# Tuning a helical minibinder against a bacterial anti-sigma factor antagonist

A tryptophan on a loop is the most distinctive residue of this site on a bacterial anti-sigma factor antagonist. Nearby, a helix begins with a pair of serines, next to a patch of leucines and isoleucines. All structures and outcomes here came from a prediction model, and real binding may differ.

Target sequence: MNFDVTEERGVILIILNGEMVGGPDATALSEKLHDLITDNKKKIMLDMSEVRWMNSSGLGILIGALNTIRKADGNLKLFGLTDKPRHLLKITQLDKVFDICQTKEEAIDQFV

Starting binder: SEEDRERYESQRDLHERVLRGLRRNLEKGNITREEYEDYVRIEKQGFRDWVAWFREEVRRKERERRRGHQ

The predicted pose of the binder on its target:
Amino acid sequence: MNFDVTEERGVILIILNGEMVGGPDATALSEKLHDLITDNKKKIMLDMSEVRWMNSSGLGILIGALNTIRKADGNLKLFGLTDKPRHLLKITQLDKVFDICQTKEEAIDQFV
Amino acid sequence: SEEDRERYESQRDLHERVLRGLRRNLEKGNITREEYEDYVRIEKQGFRDWVAWFREEVRRKERERRRGHQ
């Protein structure tokens, strides 16, 4: 998995690409999140529309990201969930833990 | 280390939570038994792969600490 980072209307957009299946991906994302928080960028949304597959290790990445951002008094929103990641969040009841939006515009609007 | 133990236990708990969720979905009829067995196989393999990576990552961090000491 890799990711691209951009900013739109004061909100950081992280675009995830590839499968969320394990540990090497967590290190890179964690380091980026810490850099963003150091720069006082605490409004963060994840675009998951290119993530077709996720397992429990991928859930660990998302939970780690949420914890990192919450510790800095920030906010994390997800959008673009595809079938497999959505199913995984639902069956674990973690869909209630994450702030999930339907679209990018909805996520941005909720930050303003 | 204590931090590494907590990371492992958190991931193991999450893995088990996924397995319980799959079982509930089978019991509710939301997935077929064939789908259930496939999802479980994939999840178990993924957790084994994560454990292997995690153990090597702990060892790699220890090697870097020793080199950085020099």
């Amino acid at each position: 998995m890799n990711f691209d980072v951009t900013e739109e209307r004061g909100v950081i957009l992280i675009i995830l690409n590839g499968e969320m299946v394990g540990g090497p991906d967590a290190t890179a994302l964690s380091e980026k999140l810490h850099d963003l928080i150091t720069d006082n960028k605490k409004k963060i949304m994840l675009d998951m529309s290119e993530v077709r597959w996720m397992n429990s290790s991928g859930l660990g990445i998302l939970i780690g990201a949420l914890n990192t951002i919450r510790k800095a008094d920030g906010n994390l929103k997800l959008f673009g969930l595809t079938d497999k990641p959505r199913h995984l969040l639902k069956i674990t009841q973690l869909d209630k833990v994450f702030d999930i939006c339907q679209t990018k515009e909805e996520a941005i609007d909720q930050f303003v | 280390s204590e931090e590494d133990r907590e990371r492992y236990e958190s991931q193991r708990d999450l893995h088990e939570r996924v397995l319980r969720g799959l079982r509930r979905n089978l019991e509710k009829g939301n997935i077929t038994r064939e789908e259930y067995e496939d999802y479980v196989r994939i999840e178990k393999q993924g957790f084994r792969d994560w454990v292997a990576w995690f153990r090597e990552e702990v060892r790699r961090k220890e090697r870097e600490r020793r080199r950085g000491h020099q």

The 70-residue binder met the site with two helices. Each mutant was made from the best design so far, called the reference, and compared with it. Both chains had a Trp53, so watch which one is meant.

## Tyr39 to Phe

Bottom line on Tyr39 to Phe: poorer predicted binding. On the binder's second helix, Tyr39 had rested against target Trp53 and His87. The mutant gave no reliable pose, so its contacts could not be read. Only a hydroxyl was removed, suggesting that its polarity or extra reach mattered.

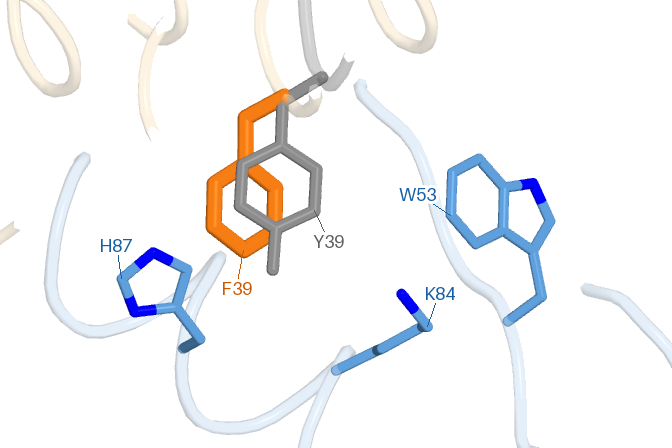
Tyr39 to Phe near target Trp53, Lys84 and His87, with the old side chain gray, the new one orange and target residues blue. These views use one predicted model apiece and draw its polar contacts as dashes; the description keeps to bonds found in a majority of the models.

## Glu43 to Gln and Trp53 to Phe

According to the prediction, the binder with Glu43 to Gln and Trp53 to Phe bound far worse than the reference. Both positions lay on the second helix. Glu43 had hydrogen-bonded to the backbone and side chain of target Ser56, while binder Trp53 had covered target Gly23 and Pro24. No dependable complex emerged, and this mutant alone could not separate the lost charge from the smaller ring.

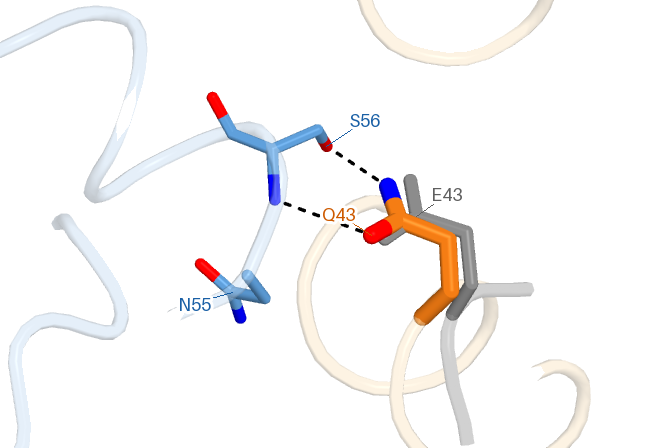
Glu43 to Gln beside target Asn55 and Ser56.

## Val18 to Leu and Gly21 to Phe

Flagging Val18 to Leu with Gly21 to Phe: probably looser than the reference in the model. On the first helix, Leu18 kept valine's contacts with target Ser56 and Leu88 but traded Thr92 for Leu59. Phe21 lay on target Thr92, whereas glycine had only grazed Ile91.

Binder Gln11 and Asn25 gained hydrogen bonds, but binder Arg17 lost its bond to the target Thr92 backbone and its packing on Thr92 and Leu94. The combined bulk may have displaced it.

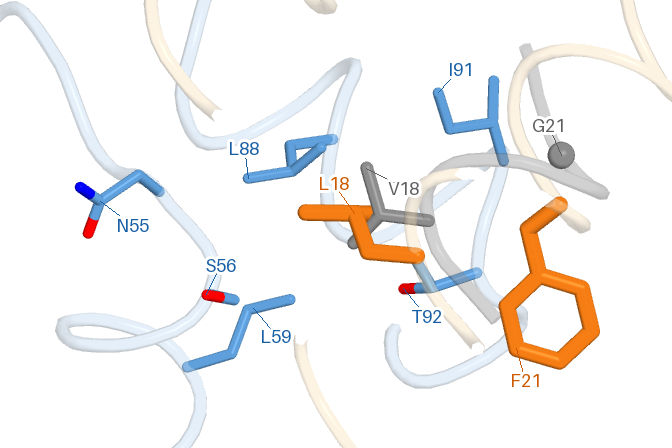
Val18 to Leu and Gly21 to Phe among target Ser56, Leu59, Leu88, Ile91 and Thr92.

## Ile42 to Tyr

With Ile42 to Tyr, interaction with the target was predicted to be favoured. Isoleucine, on the second helix, had touched only target Trp53. Tyrosine kept that contact and reached Asn55 too, so the longer side chain plausibly covered the loop better. This mutant became the reference.

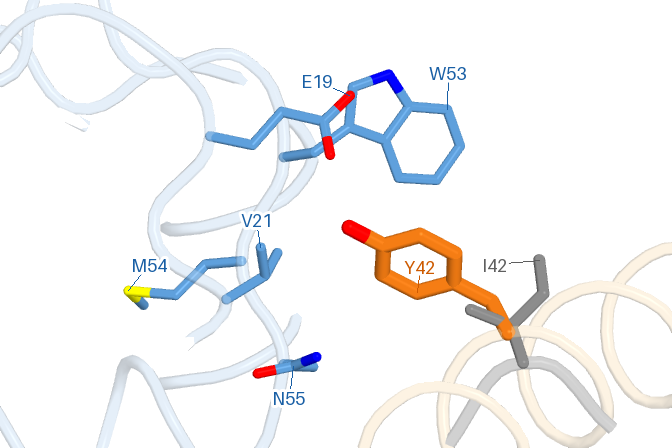
Ile42 to Tyr near target Trp53, Met54 and Asn55.

## Leu22 to Ala

Carrying Leu22 to Ala, the binder formed a weaker modelled interaction than the reference. Leu22, on the first helix, had leaned on target Ile91, which alanine scarcely reached. Binder Asn25 also lost its hydrogen bond to target His87, and binder Tyr39 came off target Lys84. A large side chain here seemed to steady its neighbours as well.

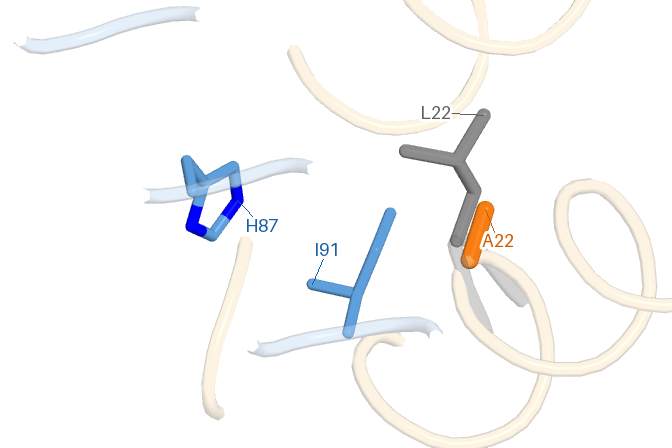
Leu22 to Ala opposite target His87 and Ile91.

## Leu14 to Lys

Leu14 to Lys left the binder's predicted hold far looser. From the first helix, Leu14 had nestled against target Leu59 and Ile63, and with lysine the model found no trustworthy placement. The likely cost was putting a charge on a greasy patch, where it would shed water without finding a partner.

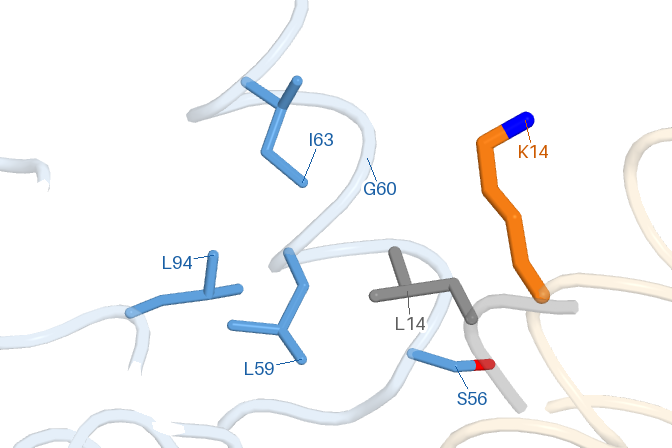
Leu14 to Lys facing target Leu59, Gly60, Ile63 and Leu94.

## Tyr42 to Ile and Glu43 to Gln

Bottom line on Tyr42 to Ile with Glu43 to Gln: much poorer computed binding. The reference's contacts with target Trp53, Asn55 and Ser56 gave way to an uncertain pose.

Restoring Ile42 made this simply the starting binder plus Gln43. Since the start had a defined interface, the lost pose pointed to the glutamine. A carboxylate suits exposed backbone NH groups at the start of a helix, where target Ser56 sat, and a neutral amide was probably a poor stand-in.

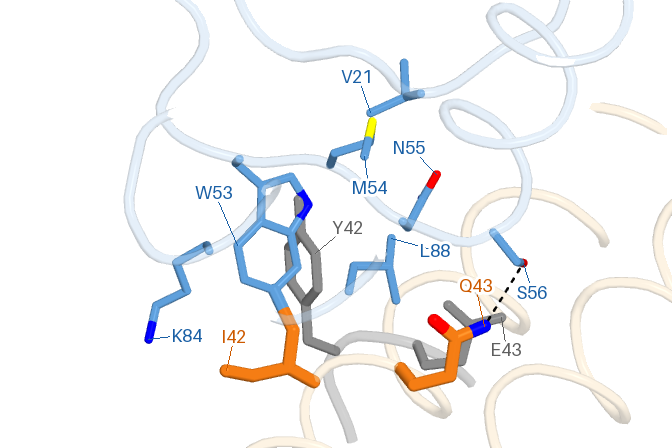
Tyr42 to Ile and Glu43 to Gln around target Trp53, Asn55, Ser56 and Lys84.

## Asn25 to Glu

According to the prediction, the Asn25 to Glu mutant bound better than the reference. Asn25, late in the first helix, had hydrogen-bonded to target His87, whereas glutamate lay against Ile91. That swap did not obviously explain the gain, though glutamate's longer stem and greater helix propensity may have helped. The mutant became the reference, carrying Glu25 and Tyr42.

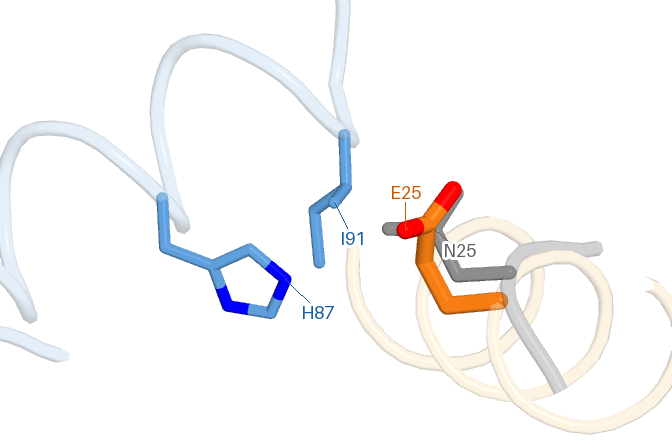
Asn25 to Glu beside target His87 and Ile91.

## His15 to Gln

Flagging His15 to Gln: probably looser than the reference, going by the model. Both side chains merely brushed target Ser56 from the first helix, so the contacts did not account for the drop.

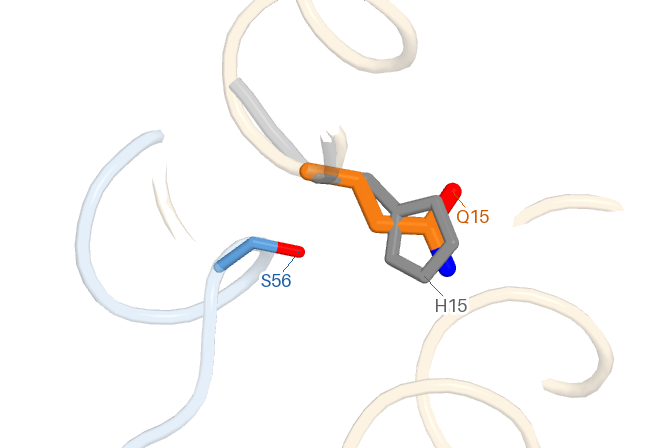
His15 to Gln near target Ser56.

## His69 to Leu

Under His69 to Leu, the predicted interaction was essentially unaffected. Neither residue made lasting contact with the target from the far end of the second helix, and His69 stayed.

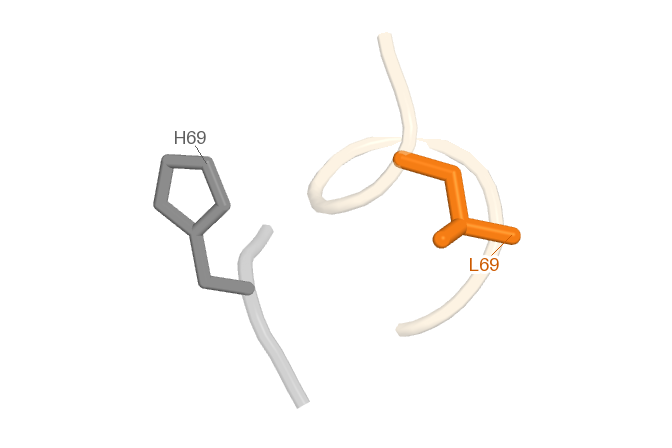
His69 to Leu, with the old binder laid onto the new pose and no target residue close enough to draw.

## Tyr39 to Trp

Carrying Tyr39 to Trp, the binder roughly matched the reference in computed binding. In this reference, Tyr39 lay against target Lys84 and His87. Tryptophan added Leu88, and binder Glu25 gained a hydrogen bond to target His87, without net benefit.

Unlike phenylalanine, tyrosine and tryptophan both offer a polar group and extra reach, which might explain why they were tolerated. Tyr39 was kept.

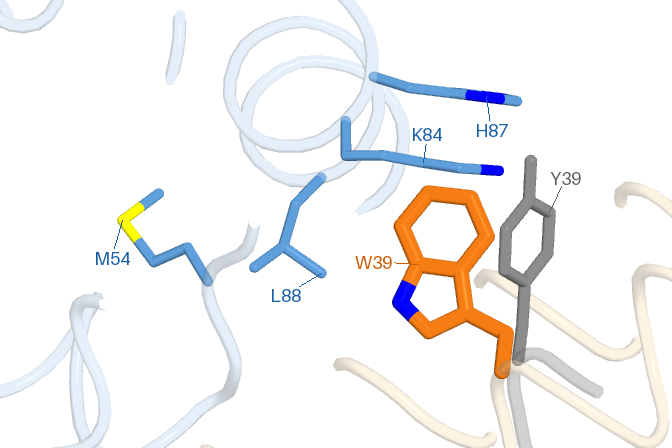
Tyr39 to Trp among target Met54, Lys84, His87 and Leu88.

## Leu22 to Tyr and Tyr42 to Met

Leu22 to Tyr with Tyr42 to Met left the predicted hold tighter. Tyr22 took over leucine's place on target Ile91, while Met42 stayed on target Trp53 but gave up Asn55. Binder Glu25 gained a hydrogen bond to target His87, and binder Tyr39 settled against target Trp53.

Flexible methionine may have let the neighbouring side chains fit better, or the ring at 22 may have braced them. Neither substitution was tested alone, so the credit went to the pair, and both entered the reference.

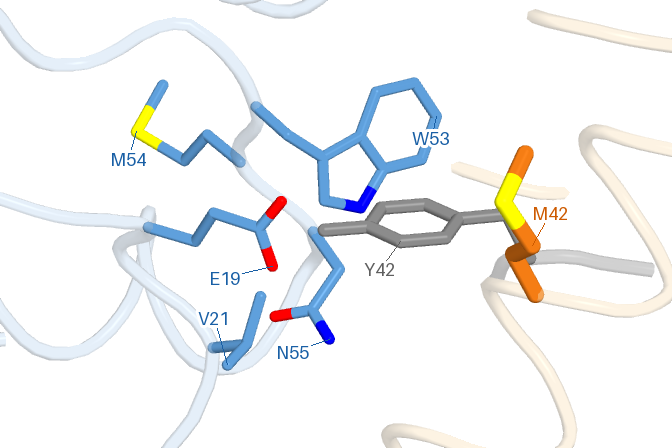
Tyr42 to Met near target Trp53, Met54 and Asn55.

## Gly21 to Pro

Bottom line on Gly21 to Pro: far poorer predicted binding. Glycine had only skimmed target Ile91, yet the mutant could not be placed with confidence. Proline lacks the backbone NH that a helix needs, so it probably distorted the first helix amid its contact residues.

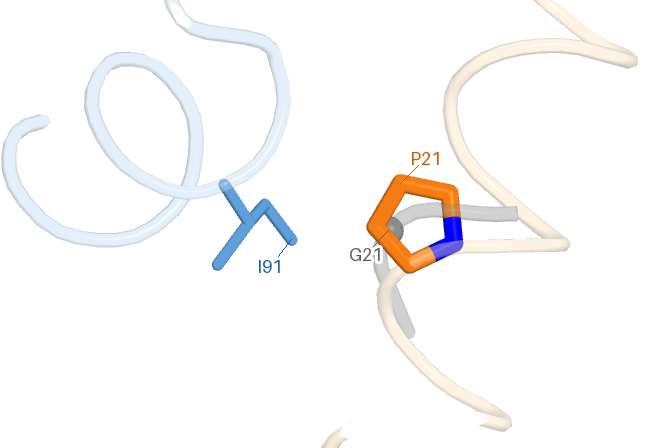
Gly21 to Pro opposite target Ile91.

## Leu14 to Trp and Trp53 to Ser

According to the prediction, the binder with Leu14 to Trp and Trp53 to Ser bound worse than the reference. Trp14 kept target Ile63 and reached Leu94 but left Ser56 and Leu59. Binder Ser53 made no lasting contact where tryptophan had covered target Gly23 and Pro24.

Binder Tyr22 gained target His87, while binder Arg17 and Val18 slipped off target Leu94 and Thr92, respectively. Either crowding at 14 or lost surface at 53 could have been responsible.

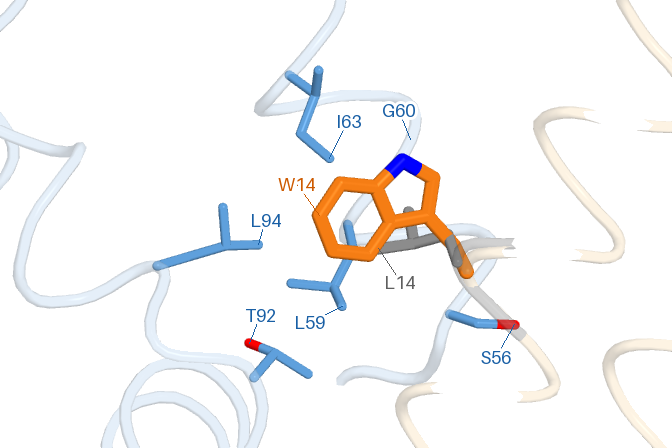
Leu14 to Trp facing target Ser56, Leu59, Ile63 and Leu94.

## His15 to Ser and Trp50 to Ala

Flagging His15 to Ser with Trp50 to Ala: probably looser than the reference, as modelled. Position 15 still only brushed target Ser56. On the second helix, Trp50 had pressed on target Ser57, which alanine hardly reached, and binder Gln11 picked up packing and a hydrogen bond there.

Losing the large ring was a plausible cost, but replacing His15 had already hurt once, so the blame could not be assigned.

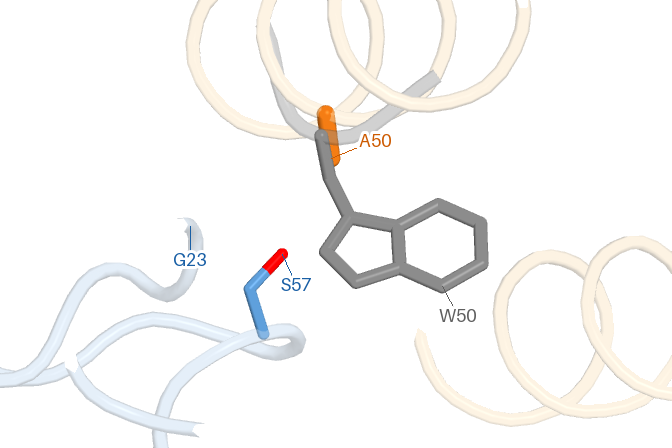
Trp50 to Ala near target Gly23 and Ser57.

## Arg67 to Gln

Under Arg67 to Gln, the interaction was predicted to be about the same. The position lay near the binder's C-terminus, and neither residue engaged the target persistently. Arg67 was retained.

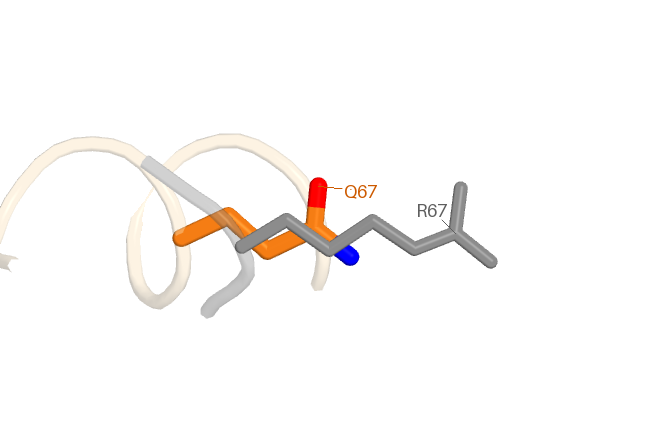
Arg67 to Gln, with no target residue close enough to draw.

## Gly21 to Ala

Carrying Gly21 to Ala, the binder formed a modelled interaction on a par with the reference. The new methyl group met target Ile91 and Thr92, but binder Val18 lost Thr92. A small side chain apparently fitted while merely redistributing the packing, and Gly21 stayed.

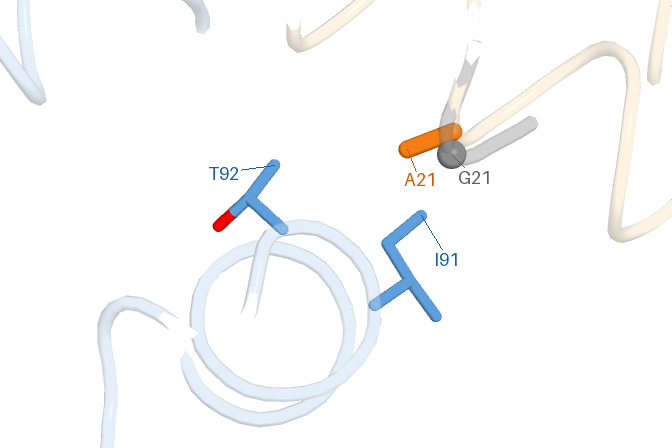
Gly21 to Ala beside target Ile91 and Thr92.

## Leu14 to Phe

Leu14 to Phe left the computed hold much looser. The ring kept target Ser56 and Leu59 but exchanged Ile63 for Thr92 and Leu94. Binder Arg17 lost its packing on the latter pair, and binder Gln11 lost its hydrogen bond to the target Ser56 backbone.

A new salt bridge from binder Asp38 to target Lys84 did not compensate, nor did binder Tyr22 and Tyr39 reaching target His87. Leucine's branched shape seemed to matter. Bulk alone was an incomplete explanation, since the mutant containing the larger Trp14 had fallen less.

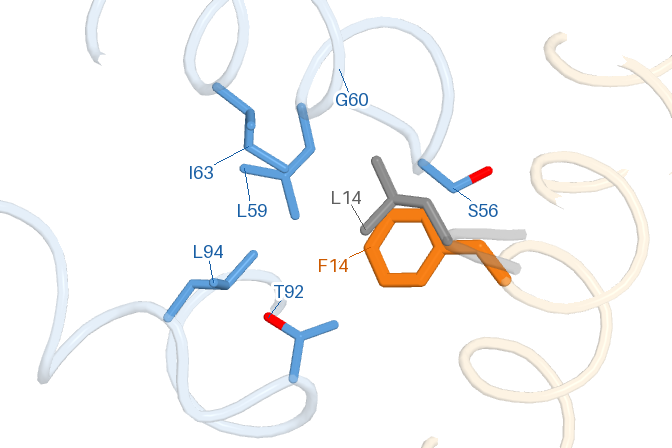
Leu14 to Phe among target Ser56, Leu59, Ile63, Thr92 and Leu94.

## The final design

The best design carried Leu22 to Tyr, Asn25 to Glu and Ile42 to Met. It was predicted to bind far better than the start, with a confidently modelled interface.

Final binder: SEEDRERYESQRDLHERVLRGYRRELEKGNITREEYEDYVRMEKQGFRDWVAWFREEVRRKERERRRGHQ

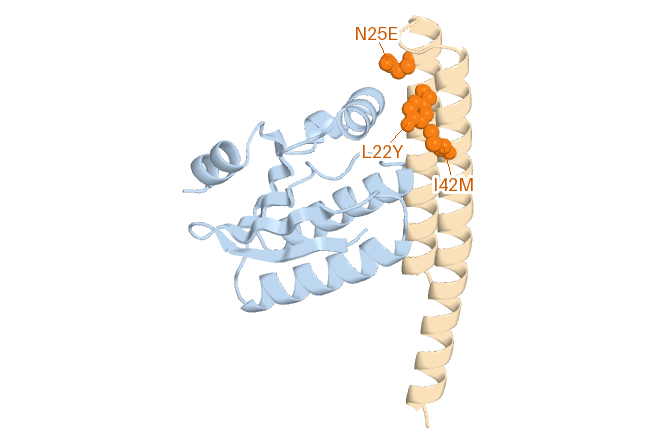
The whole final complex, with the target pale blue, the binder pale orange and side chains that differ from the start as orange spheres.

## What this target wants

The predictions favoured polar anchors on target Ser56, above all binder Glu43, with Gln11 also bonding to the backbone. On the hydrophobic patch they favoured aliphatic side chains, binder Leu14 against target Leu59 and Ile63, and Val18 against Leu88 and Thr92. Binder Arg17 and Arg24 bonded to the target backbone at Thr92 and Ile91, though neither was varied.

Around target Ile91 and His87, the model preferred a large residue at binder position 22, glutamate at 25, and glycine or alanine at 21. Near target Trp53, it favoured tyrosine or tryptophan at 39 and a long side chain at 42, with Met42 plus Tyr22 the best pairing tried. Binder Trp50 and Trp53 covered target Ser57, Gly23 and Pro24, although their importance was never isolated.

The predictions argued against neutralising Glu43, placing lysine or an aromatic ring at 14, putting proline at 21, trimming 22 to alanine, using phenylalanine at 39, or replacing His15. Substitutions in the binder's tail made little computed difference, and extra contacts were no guarantee of tighter predicted binding.